Engineer: The target is 8-oxo-dGTP diphosphatase from Deferribacterales: MTDVAAAVIFKDNKVFLARRGAAQRLGGFWEFPGGKIEQGESGAEAIIREIKEELGINVQVGGLIGQCVHHYDTWSIRLIVYECDWISGRLVPRVHDDTAWVGADELASYSLAPADVHFVEPVRAIMLSRA

The starting binder is a nanobody: EVQLVESGGGLVQAGGSLRLSCAASGRTFGILSVGWFRQAPGKERTFVARILEKDGSTYYADSVKGRFTISRDNAKNTVYLQMNSLKPEDTAIYYCAADAQVSPGSYSDYWGQGTQVTVSS

Modelled complex:
């Protein structure tokens, strides 16, 4: 079981989605960006590191939205999803092949990776409460 | 369990065309995407093209853009790879692969056995 932190990044009443590279497993699907939580690292620390490395932006990590376990063939992840706010930086995607800032009514129309689909309604609810 | 069967490979002259087919059968909660990969002799398997089930979006490796087209026929549960303007460097075994939901919360990828494409100069 591998712990993976994912960031729901809010900016101007939108949330950030990034598209997985087409050659990867589940390539072409959209996701909330993040990465593996390393030994000795908190979920918040992992998000700050991964988002800076992958996208070049700085975020502030907020509260836990939720978590789920997802099984792929012979391995499993625990996806731990955090509410985050964009702070600064210029978006420079290093690993994803597309990005989007998405409104509450648009979120469900994206082809999200299976693990991320579970968070569509919770995230939409947060977006509406922040509006 | 999902089974993928490729067909349509063969020998073709440079500049020619082939259409590969990937037929899917068996039990699944849903196929999420279908892709084509290829492996040339002595090389690692590399990505060629992918199509997503939900919205029909397509993606291509740079080396095949403009020459290859991936499509699907919903009535036949089949995905095609149309390969035009073939070059000797396209010579490879072509594999179909699918990302699929196998049960609630559980996903896997499935691979066909491959079909040989040989492009002679």

Where does it sit?

Analyst: Numbering each chain sequentially, the binder's CDR1, CDR2 and framework cover target Ala22 to Phe29, with CDR2 also reaching Arg19 and Ser111. CDR3 lies along target His70 to Asp73 and touches Arg25, Leu26 and Pro114. All structures and outcomes here are computed predictions about the interface, not measurements.

Engineer: With that design as the baseline, what about binder mutation Tyr59His?

Analyst: Tyr59, in CDR2, rests against target Arg19, Ala22 and Gly28. The mutation is predicted to be strongly deleterious. No reliable pose emerges, so contacts cannot explain why.

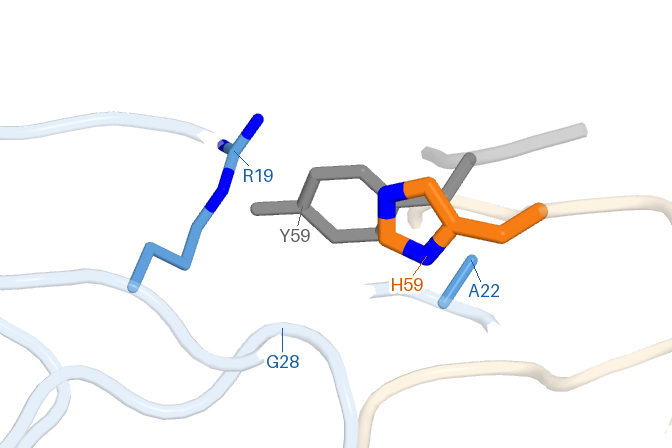
Tyr59His, with the old side chain gray, the new one orange, and target Arg19, Ala22 and Gly28 blue. Each close-up shows one of several predicted models, with close polar atoms joined by dashes; the discussion ignores those that don't recur across predictions.

Engineer: And Tyr59Arg, Tyr107Arg and Ser108Thr together?

Analyst: Besides Tyr59, this alters CDR3, where Tyr107 lies against target His70, Tyr72 and Pro114 and pairs its backbone with His71 and Asp73. Binder Ser108 hydrogen-bonds to that aspartate. The set is predicted to be highly deleterious, leaving the placement uncertain. Losing both aromatic rings may contribute.

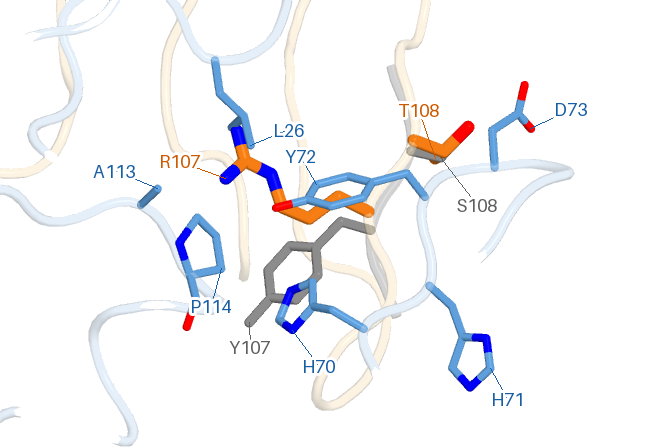
Tyr107Arg and Ser108Thr overlaid on the baseline pose, by target His70 to Asp73 and Pro114.

Engineer: What does Asp109Ser do?

Analyst: Asp109, in CDR3, forms a salt bridge with target Arg25 but sits near the negative Asp73. Serine is predicted to be beneficial and enters the baseline. It contacts target Tyr72 and hydrogen-bonds to Asp73 through both backbone and side chain. Trading repulsion for hydrogen bonds probably outweighs the lost salt bridge.

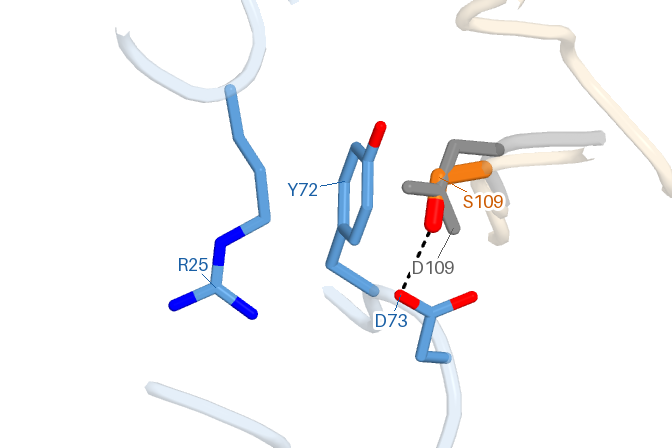
Asp109Ser with target Arg25, Tyr72 and Asp73.

Engineer: How about Ser33Ala, Arg50Gly and Ser108Pro?

Analyst: Ser33, in CDR1, touches target Phe29. Arg50, in CDR2, hydrogen-bonds to the target backbone at Ala22 and Gln24 and leans on Gly27, while Ser108 bonds to target Asp73. This round is predicted to be severely deleterious and yields no dependable pose. Neither glycine nor proline can supply those side-chain bonds, a plausible cause.

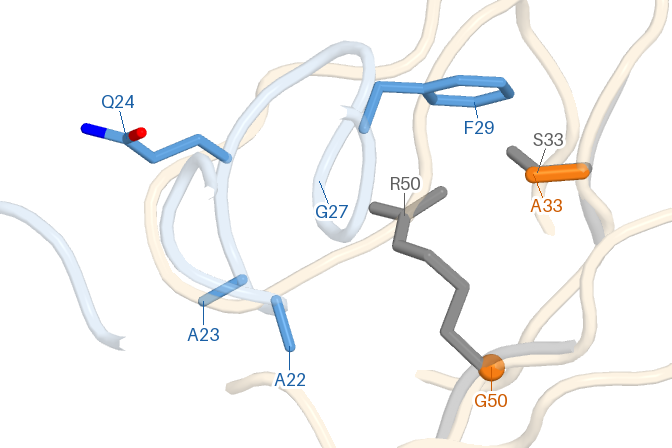
Arg50Gly and Ser33Ala on the baseline pose, with target Ala22, Gln24, Gly27 and Phe29.

Engineer: Ser33Gly with Ser109Tyr?

Analyst: The first serine meets target Phe29, the second Tyr72 and Asp73. Replacing both is predicted to be strongly deleterious, with no clear docking. Tyrosine may be too large for serine's spot, though the effects are not separated.

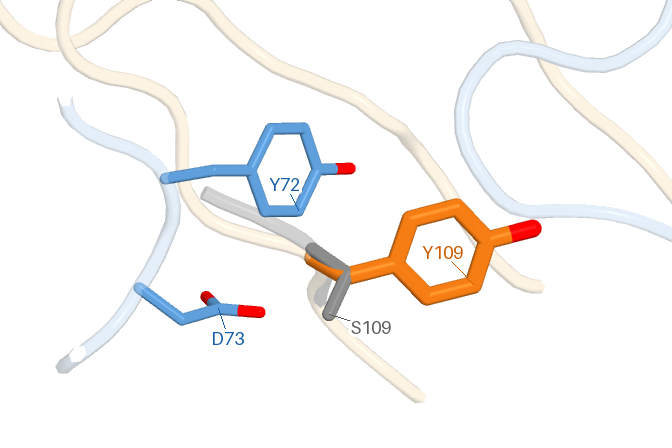
Ser109Tyr overlaid on the baseline pose beside target Tyr72 and Asp73.

Engineer: What happens with Asp99Phe, Tyr107Trp and Ser108Tyr?

Analyst: Asp99, in CDR3, touches target Leu26 and hydrogen-bonds to its backbone and to Tyr72. The other two line target His70 to Asp73. The trio is predicted to be very deleterious, and the pose is unresolved. Three enlarged side chains might crowd the loop.

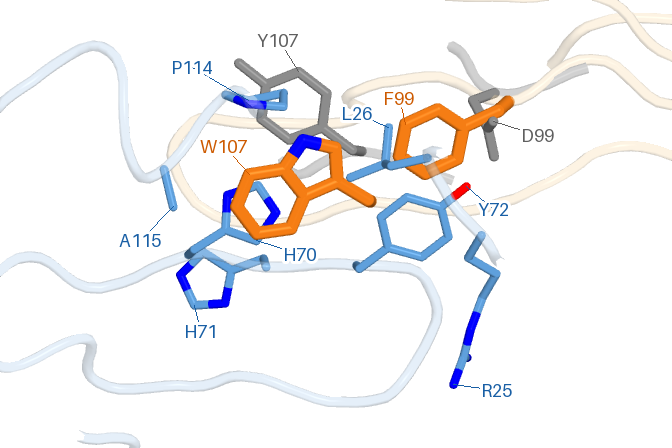
Tyr107Trp and Asp99Phe on the baseline pose, near target Leu26, His70, Tyr72 and Pro114.

Engineer: And Tyr59His with Ser106Arg?

Analyst: Tyr59 contacts target Arg19, Ala22 and Gly28, here also bonding to the Gly28 backbone. Ser106, in CDR3, only grazes target His71. The pair is predicted to be beneficial, and both join the baseline. His59 keeps the packing without the hydrogen bond, and Arg106 settles against target His71. Binder Asp99 gains packing with target Tyr72 but loses its bond to Leu26. Since Tyr59His alone fares poorly, arginine's longer reach is the likely help, although that earlier round also lacks Asp109Ser.

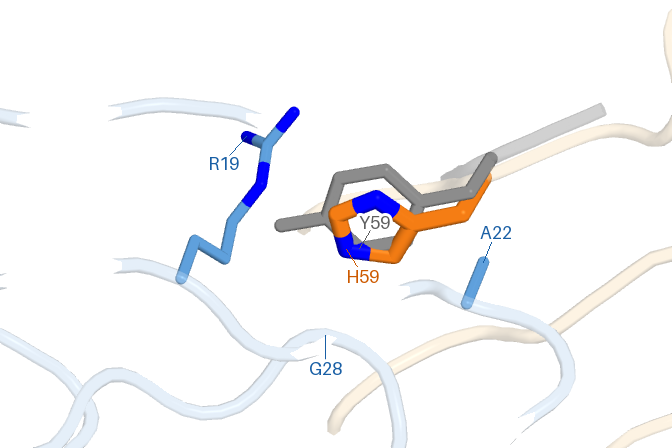
Tyr59His among target Arg19, Ala22 and Gly28.

Engineer: What of Pro104Val, Gly105Thr and Ser109Asp?

Analyst: In CDR3, Pro104 has no lasting target contact, Gly105 pairs backbones with target His71, and Ser109 engages target Tyr72 and Asp73. Together the mutations are predicted to be highly deleterious, without a trustworthy pose. Replacing proline and glycine could reshape the loop.

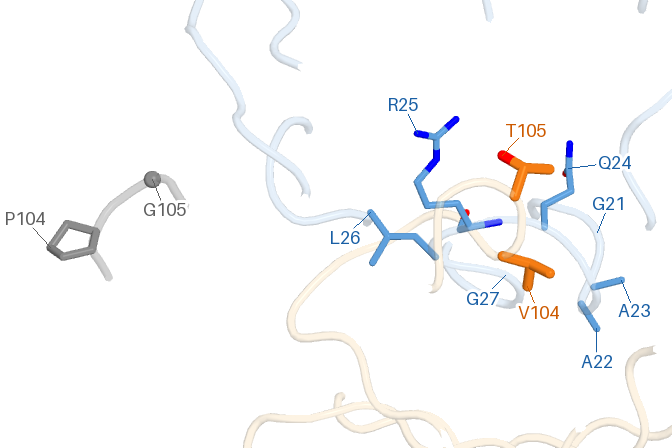
Gly105Thr and Pro104Val overlaid on the baseline pose, with target Gly21 to Gly27.

Engineer: Ser109Arg alone?

Analyst: The serine sits against target Tyr72 and bonds to Asp73. Arginine is predicted to be strongly deleterious, and no firm placement results. Its charge complements the aspartate, so its length may be the difficulty.

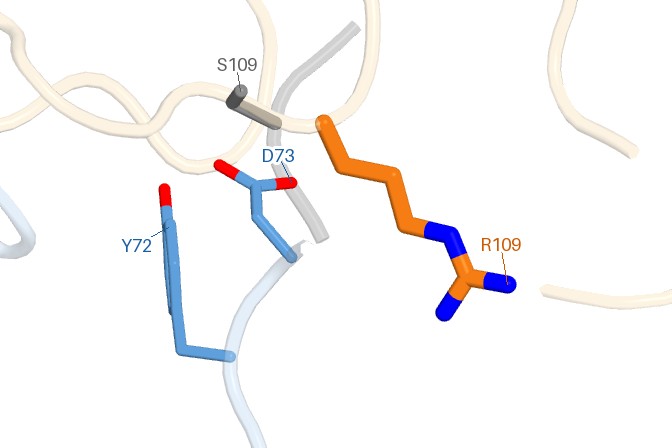
Ser109Arg on the baseline pose, next to target Tyr72 and Asp73.

Engineer: How do Gly105Thr and Ser109Asp fare together?

Analyst: Gly105 holds the backbone of target His71, and binder Ser109 bonds to target Asp73. This pair is predicted to be severely deleterious, again with no settled pose, so keeping binder Pro104 is no rescue. A branched threonine may strain the backbone pairing while aspartate restores the repulsion.

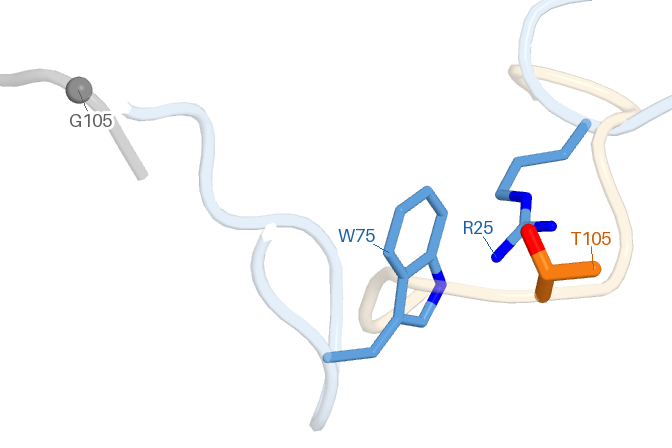
Gly105Thr overlaid on the baseline pose, with target Arg25 and Trp75.

Engineer: And Ser109Tyr by itself?

Analyst: It replaces the same serine at target Tyr72 and Asp73, and is predicted to be very deleterious. The binder docks differently, with Tyr109 against target His70, Tyr72 and Pro114, pairing backbones with His71. Those are binder Tyr107's contacts in the baseline, suggesting that the new ring competes for that patch and shifts the loop.

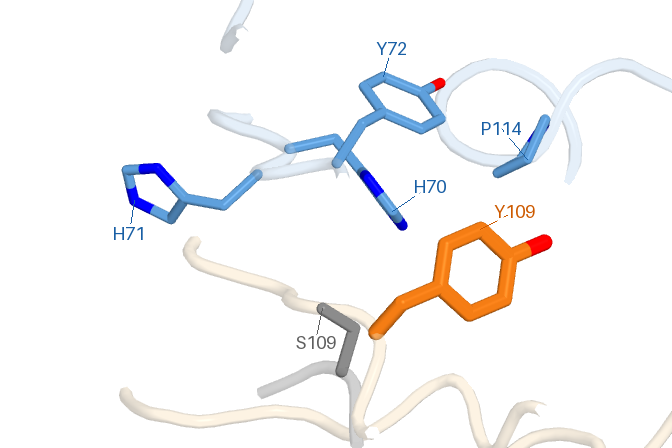
Ser109Tyr with target His70, His71, Tyr72 and Pro114, the old binder overlaid on the new pose.

Engineer: What about Asp99Phe alone?

Analyst: Asp99 touches target Leu26 and Tyr72, hydrogen-bonding to the latter. Phenylalanine is predicted to be strongly deleterious on this baseline. It cannot make that bond, but without a credible pose the cause stays open.

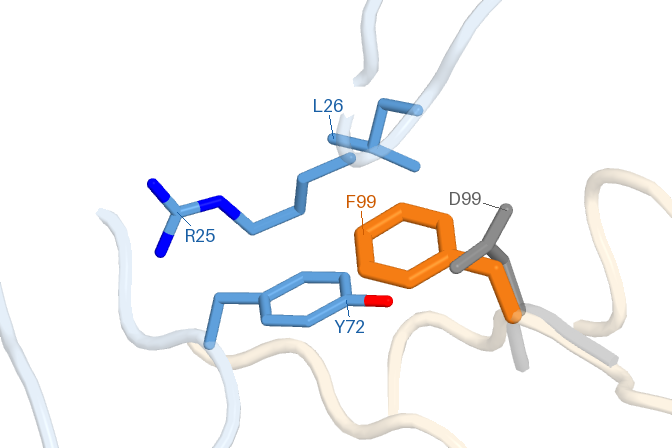
Asp99Phe on the baseline pose, by target Arg25, Leu26 and Tyr72.

Engineer: Pro104Val, Tyr107Val and Ser109Asp?

Analyst: Pro104 has no stable partner, Tyr107 covers target His70, Tyr72 and Pro114, and binder Ser109 bonds to target Asp73. The combination is predicted to be highly deleterious, and its placement is uncertain. Valine probably cannot fill the ring's space, though it is not isolated here.

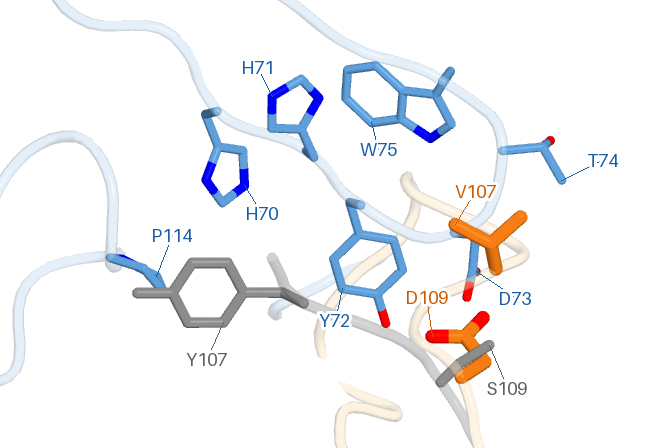
Tyr107Val and Ser109Asp overlaid on the baseline pose, with target His70 to Trp75 and Pro114.

Engineer: What about Phe29Ser, Asp99Phe and Ser109Asp?

Analyst: The binder's own Phe29, in CDR1, makes no consistent contact. Asp99 meets target Leu26 and Tyr72, and binder Ser109 meets target Tyr72 and Asp73. This round is predicted to be beneficial, and all three enter the baseline.

Phe99 nestles among target Leu26, Phe29, Tyr72 and Pro114, a hydrophobic cluster suited to a ring. Asp109 keeps a backbone bond to target Asp73 despite their like charges, and binder Ser29 has no steady contact. Binder Lys54 gains contact with target Ser109, while Arg50 and Tyr107 lose their bonds to target Gln24 and Asp73, respectively. Since Asp99Phe alone is strongly deleterious, one or both companions presumably let the ring fit, though the contacts do not show how.

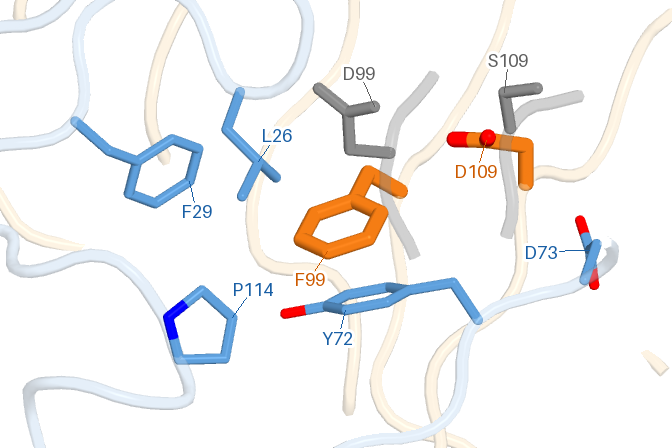
Asp99Phe and Ser109Asp with target Leu26, Phe29, Tyr72, Asp73 and Pro114.

Engineer: And Leu32Ser?

Analyst: Leu32, in CDR1, presses against target Phe29. The mutation is predicted to be severely deleterious. Serine only brushes the ring, so lost hydrophobic packing is the likely cost.

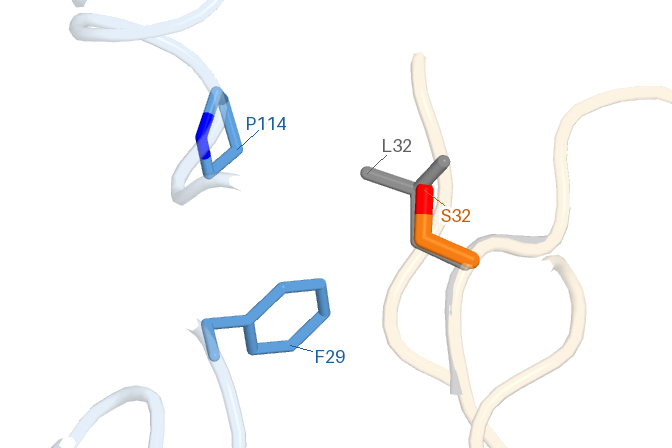
Leu32Ser beside target Phe29 and Pro114.

Engineer: Which design comes out best?

Analyst: The one carrying Phe29Ser, Tyr59His, Asp99Phe and Ser106Arg, with position 109 back at aspartate. It is predicted to be far better than the start, with a confidently modelled interface: EVQLVESGGGLVQAGGSLRLSCAASGRTSGILSVGWFRQAPGKERTFVARILEKDGSTHYADSVKGRFTISRDNAKNTVYLQMNSLKPEDTAIYYCAAFAQVSPGRYSDYWGQGTQVTVSS

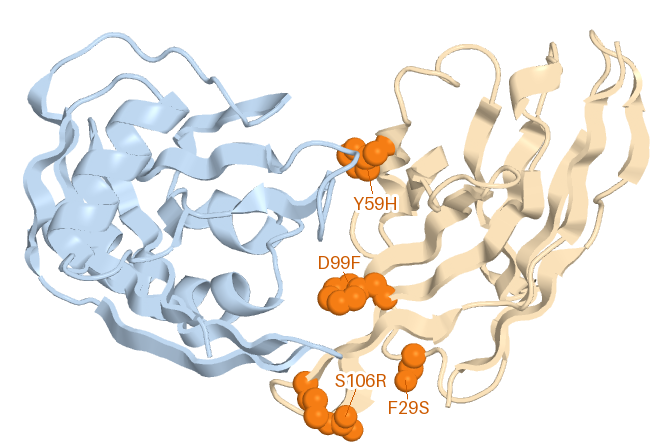
The final complex, target pale blue and binder pale orange, with side chains that differ from the start as orange spheres.

Engineer: What does this target want from a binder?

Analyst: The predictions favor hydrophobic cover: binder Leu32 on target Phe29, Phe99 in the cluster around that ring, and Tyr107 on target His70, Tyr72 and Pro114. Polar contacts surround these, with binder Arg50 and Lys54 bonding to the target backbone, Asp55 to target Ser111, Gly105 to target His71, and Ser108 to target Asp73. They also favor a long side chain at binder 106, as arginine paired with His59.

They disfavor shrinking binder Leu32 to serine, placing bulky tyrosine or arginine at 109, and the combinations that replace Arg50, Gly105 or Tyr107. Context matters, too. Serine is preferred to aspartate at binder 109 in the starting design, yet aspartate accompanies Phe99 in the best one, and both His59 and Phe99 are favored only alongside other mutations.